# Designing a minibinder for the ATP synthase gamma chain

The target is the gamma chain, part of the central rotor of ATP synthase.

Target sequence: MANTREIRNRIRSVKNIQQITRAMQMVAASKLKRAQEMVAAAGPYAEKLRLLMGEVSRSTSGISHPLLVQRPVERVCVVVMTSDKGLCGAYNANIISRAMNLIRSMKPESVRLVLIGKKANDFFKKRPYEILKYWSFPSREVELAFVAEINRFLAEGYEKADFDKVVLFYTKFKSAMVTTPREVQLLPLESEEADKQAGVSALYIFEPTAEELMQKLLPKYLQNQIYLAFVEAAASEHGSRMVSMKNATDNADEMIRTLTLNYNKVRQASITREILEVVSGADATKKK

Starting binder, 91 residues: DEELEEFFGDPGADFFEAFAAVLLGFAENYEANGEADPADVVQSLLSPEELAELRENFSEEDVDELLAFDDPDFTEEQREQLEALKELIAQ

The site is mostly helical. One target helix presents nonpolar I17, I20, A23 and M24 among polar N16 and Q19. The binder also covers the loop around L87 and a patch formed by I96 and F123, with lysines and arginines nearby.

All structures and binding effects here are computed, presumably reasonable estimates rather than measurements. Edits always refer to binder residues.

## Q78T

What happens when a glutamine in helix 6 becomes threonine?

Prediction: Computed binding goes up. Q78 hydrogen-bonds to target N16 and rests against N16 and Q19. T78 hydrogen-bonds to both and touches I20, while the backbone of binder D73 and T75 also bonds to Q19. The shorter side chain may let this region settle closer. This variant becomes the current lead.

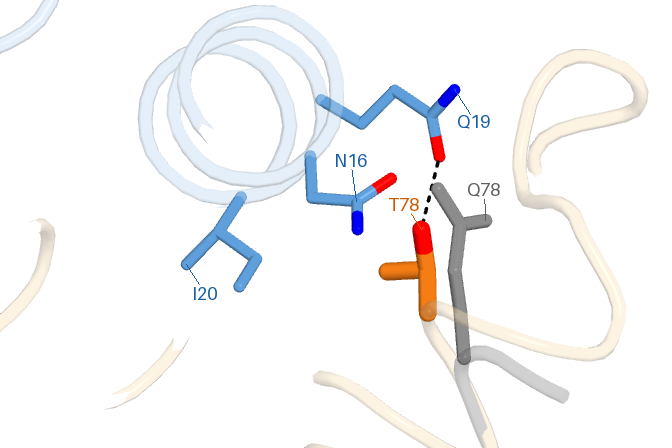
Q78T beside target N16, Q19 and I20, with the old side chain gray, the new one orange and target residues blue. The close-ups each come from a single predicted structure, whose polar contacts are dashed; the description keeps to bonds found in a majority of the models.

## E3L

How does leucine compare with glutamate in helix 1?

Prediction: Computed binding is essentially unchanged. E3 forms a salt bridge with target R104, whereas L3 only grazes R127, suggesting that the bridge contributes little. The current lead stays.

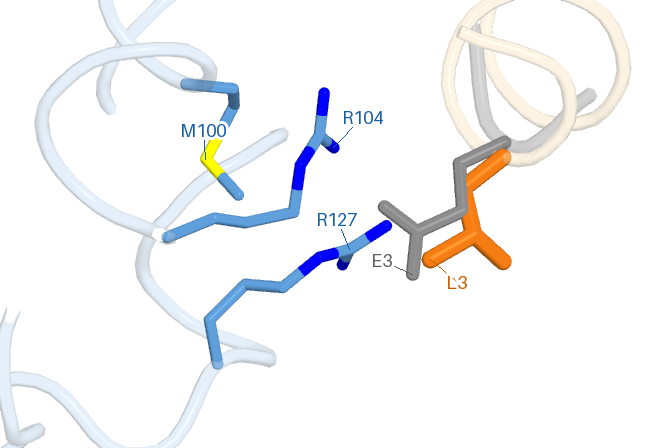
E3L with target M100, R104 and R127.

## E31Y

What does an aromatic ring do at position 31 in helix 2?

Prediction: The variant is expected to bind about equally well. E31 pairs with target R5 and hydrogen-bonds to N9, while Y31 finds no lasting partner. Those polar contacts appear dispensable, and the edit is not kept.

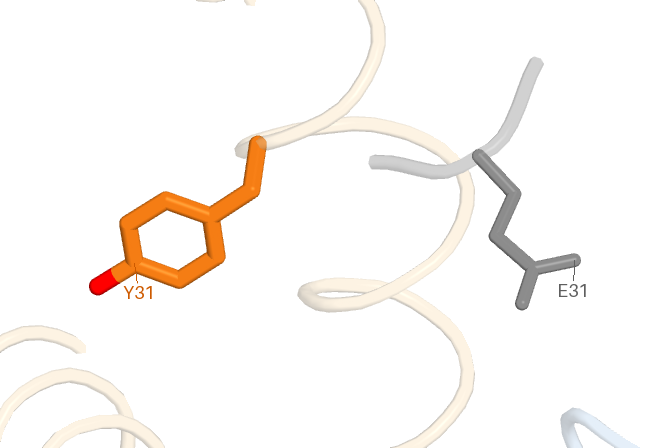
E31Y, with the old binder laid onto the new pose and no target residue close enough to draw.

## F16G + F19W

What follows when one helix 2 phenylalanine shrinks and another grows?

Prediction: The pair is expected to reduce affinity. F16 lies against target I17 and M255, and F19 against I17 and I20. The variant has no reliable placement, so its contacts are uncertain. Glycine may leave a cavity or loosen the helix, and tryptophan may crowd the interface. Both edits are dropped.

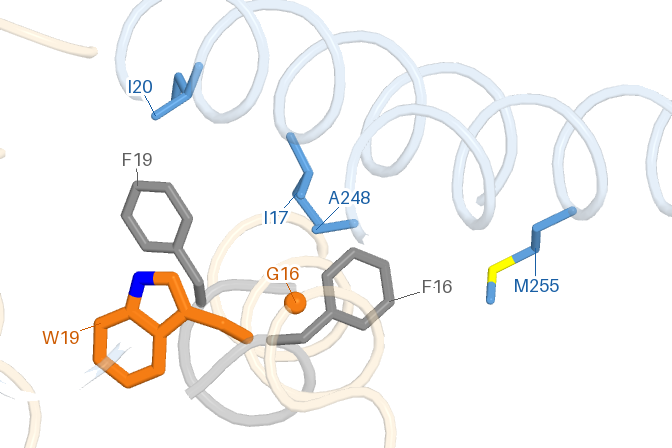
F16G + F19W laid onto the earlier pose, with target I17, I20, A248 and M255.

## L4N

How does asparagine fare in place of a helix 1 leucine?

Prediction: The variant is predicted to bind more weakly. L4 nestles against target I96, S97 and F123, and with N4 the binder's position becomes uncertain. A polar amide probably suits this largely nonpolar patch poorly. L4 stays.

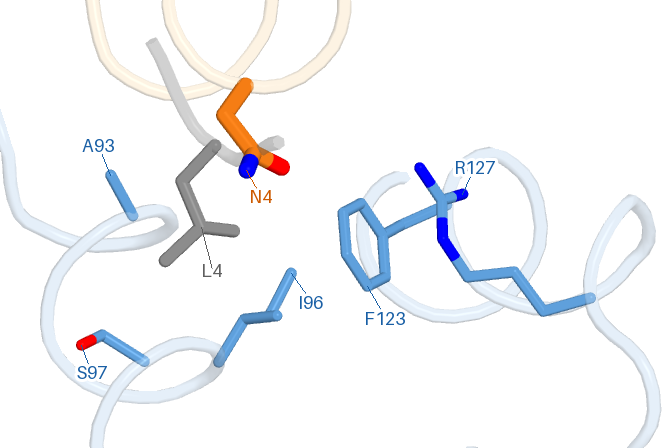
L4N laid onto the earlier pose, with target A93, I96, S97, F123 and R127.

## F8K + E31D

What comes of lysine in helix 1 and a shorter acid in helix 2?

Prediction: Computed binding holds level. K8 loses the phenylalanine's contacts with target N92, A93 and I96, and D31 loses those with R5 and N9. New salt bridges from binder E6 to target K126 and R127 may compensate. Neither edit is kept.

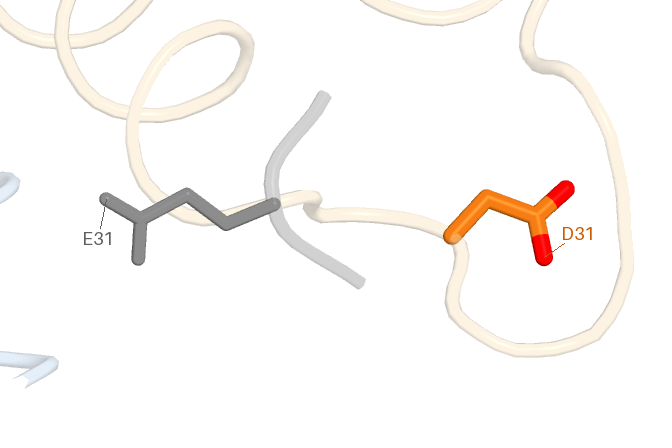
E31D, with the old binder laid onto the new pose and no target residue near enough to show.

## E56R + T75K

What is the effect of adding positive charge in helix 4 and a loop?

Prediction: Expected affinity is about the same. E56 pairs with target K118 and K119 but sits near the like-charged D122, so losing attraction and repulsion together may balance out. R56 only brushes this area. K75 retains the backbone hydrogen bond to target Q19. The current lead stands.

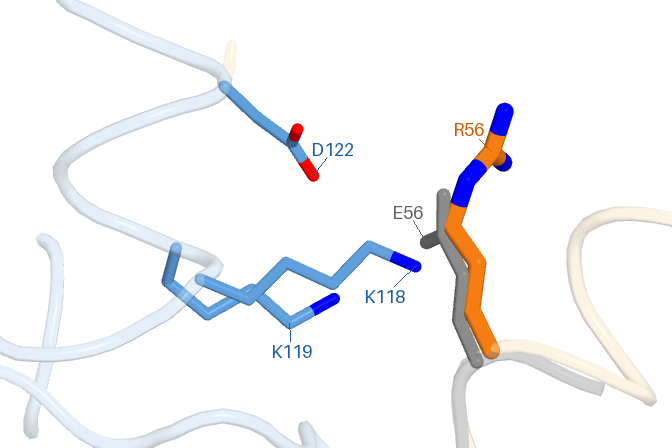
E56R with target K118, K119 and D122.

## F15M + E77Q

What happens with methionine in helix 2 and a neutral amide in helix 6?

Prediction: The pair is predicted to impair binding. M15 still touches target L87, though perhaps less snugly than the ring. Q77 stays against target R12 but cannot form the glutamate's salt bridge, and binder E31 loses its bridge to R5. Either edit could be responsible, and both are discarded.

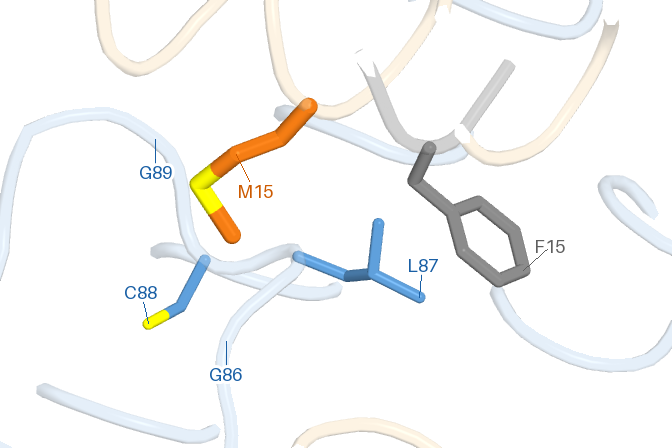
F15M with target G86, L87, C88 and G89.

## A20M + A84F

How does the design respond to enlarging alanines in helices 2 and 6?

Prediction: The variant is predicted to bind more tightly. A20 scarcely reaches target S13 and I17, whereas M20 lies against V14 and I17, plausibly filling a nonpolar gap. Position 84 has no consistent target contact before or after. The contacts point to M20, but neither edit is tested alone. Both enter the current lead.

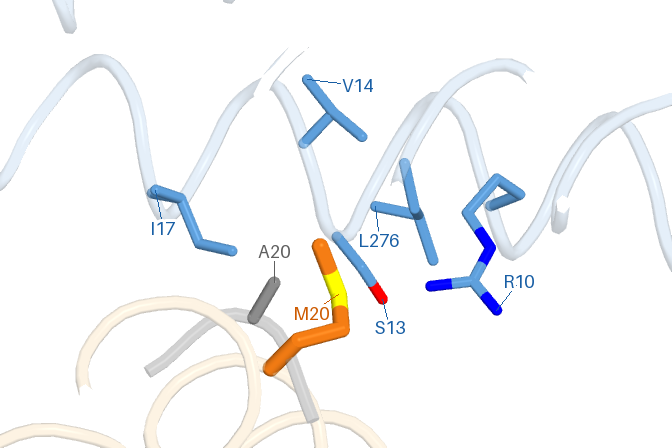
A20M with target R10, S13, V14, I17 and L276.

## P11E + A27L

What do glutamate and leucine bring to helix 2?

Prediction: Together they are expected to enhance affinity. Neither original residue holds a steady target contact. E11 now forms a salt bridge with target K119, and L27 leans on N9 and R12, whose carbon stem can accommodate a nonpolar neighbor. Binder F16 also reaches target M245. Either edit or both may help, and both are carried forward.

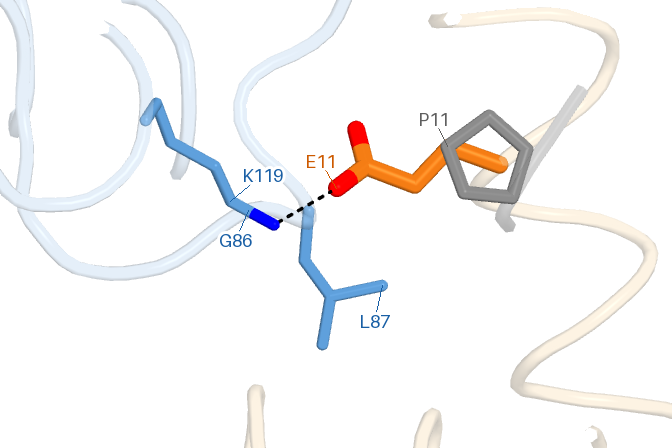
P11E with target G86, L87 and K119.

## F19L

What happens when leucine replaces the ring at position 19 of helix 2?

Prediction: The variant is predicted to bind better. F19 touches target I17 and I20, but L19 touches only I17. Binder F74 also leaves I20, while T75 gains a hydrogen bond to Q19. Lost contacts do not explain the gain, though a smaller side chain may ease the fit. This becomes the current lead.

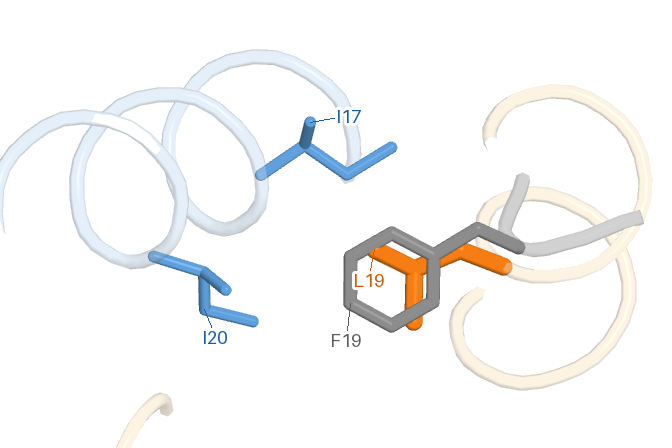
F19L with target I17 and I20.

## D1S + L82Y

How do serine at the N-terminus and tyrosine in helix 6 fare?

Prediction: Computed binding goes down sharply. D1 only skims target S97 and R104, and S1 has no stable contact. Y82 touches target I20 as leucine does, but binder F74 comes away from Q19 and A23, and T75 loses its backbone bond to Q19. The bulkier tyrosine may displace that loop, although D1S cannot be excluded. Both edits are dropped.

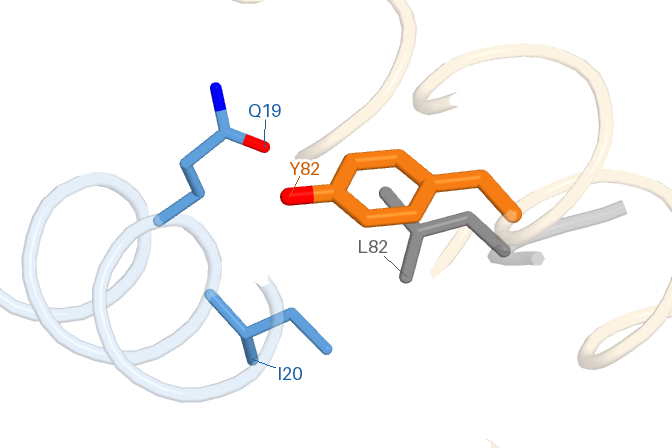
L82Y with target Q19 and I20.

## D71N + F74M

What if the loop before helix 6 loses a charge and a ring?

Prediction: Computed binding barely moves. Position 71 meets the target only lightly in either form. M74 loosens the phenylalanine's contact with target Q19 and A23, perhaps offset by binder F69 reaching V27 and T75 resting on Q19. The current lead is retained.

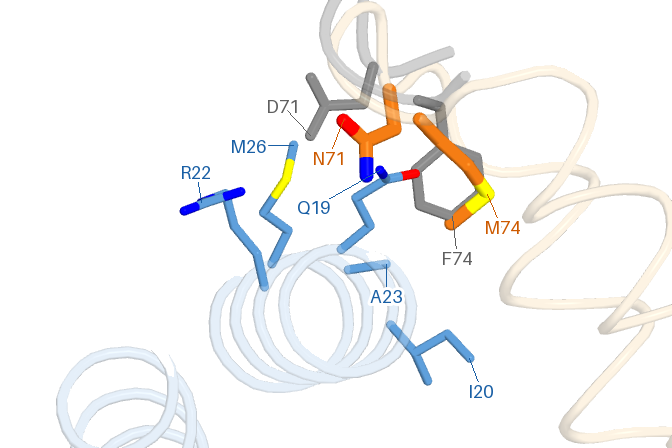
D71N + F74M with target Q19, I20, R22, A23 and M26.

## F8Y + D71N

What does tyrosine in helix 1 do alongside the same loop asparagine?

Prediction: Predicted affinity stays similar. Y8 gives up the contacts with target N92, A93 and I96, and N71 only grazes A23. A new hydrogen bond from binder E11 to the backbone of target L87 may make up for this. Neither edit is adopted.

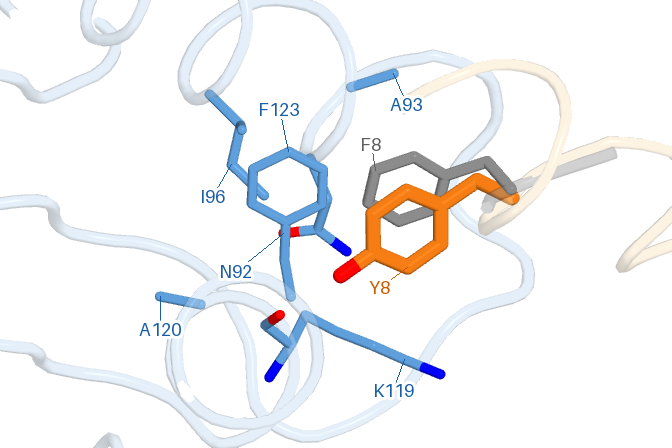
F8Y with target N92, A93, I96, K119, A120 and F123.

## M20L + F74Y

How do leucine in helix 2 and tyrosine in the loop compare?

Prediction: The variant is expected to bind much as before. M20 spans target S13, V14 and I17, while L20 keeps only I17, which may be enough. Y74 preserves the ring's contacts with Q19 and A23. The current lead remains.

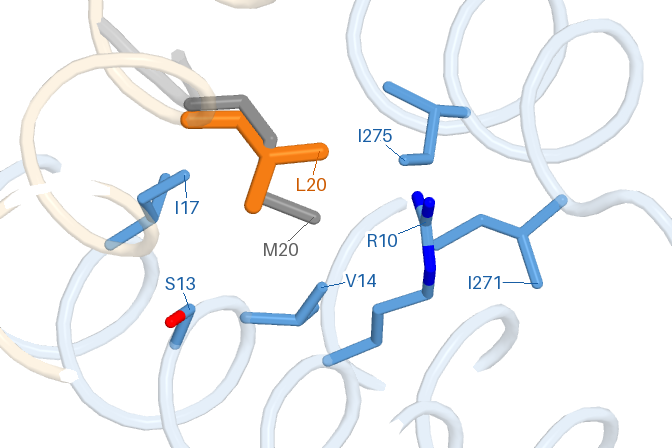
M20L with target R10, S13, V14, I17, I271 and I275.

## F7Y + F8I

What results from replacing both phenylalanines of helix 1?

Prediction: Computed binding shows no clear change. Y7 keeps target F123 but loses D122, and I8 keeps A93 but loses N92 and I96. These positions seem tolerant, and the edits are not kept.

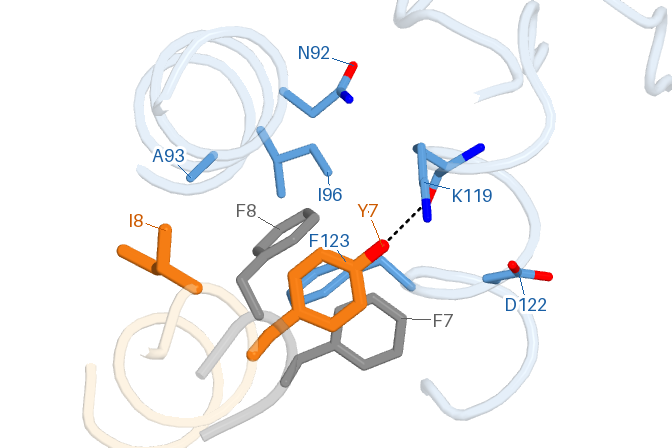
F7Y + F8I with target N92, A93, I96, K119, D122 and F123.

## The resulting design

The best design carries P11E + F19L + A20M + A27L + Q78T + A84F. It is predicted to bind far better than the start, with a confidently modelled interface.

Final sequence: DEELEEFFGDEGADFFEALMAVLLGFLENYEANGEADPADVVQSLLSPEELAELRENFSEEDVDELLAFDDPDFTEETREQLEFLKELIAQ

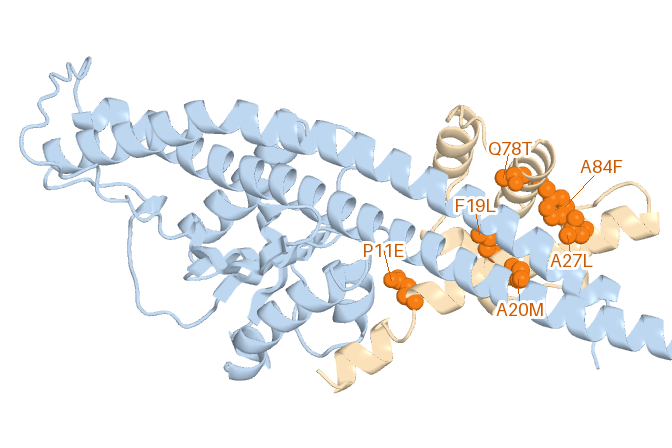
The final complex, with the target pale blue, the binder pale orange and side chains that differ from the start as orange spheres.

## What this target wants

The predictions favor well-fitted nonpolar side chains. Binder F16, L19, L23 and methionine or leucine at 20 surround target I17. Binder L4 covers target I96 and F123, F15 meets L87, and L82 meets I20. At position 19, leucine is favored over phenylalanine.

Among polar contacts, they favor threonine at binder position 78, bonding to target N16 and Q19. Paired edits give less certain support to E11 near target K119, and to L27 and E77 near R12. Binder positions 3, 7, 8, 31, 56 and 74 tolerate the replacements tried.

The predictions argue against asparagine at position 4 and against the pairs F16G + F19W, F15M + E77Q and especially D1S + L82Y. Overall, they favor filling gaps along the target helix while avoiding bulk beside its I20.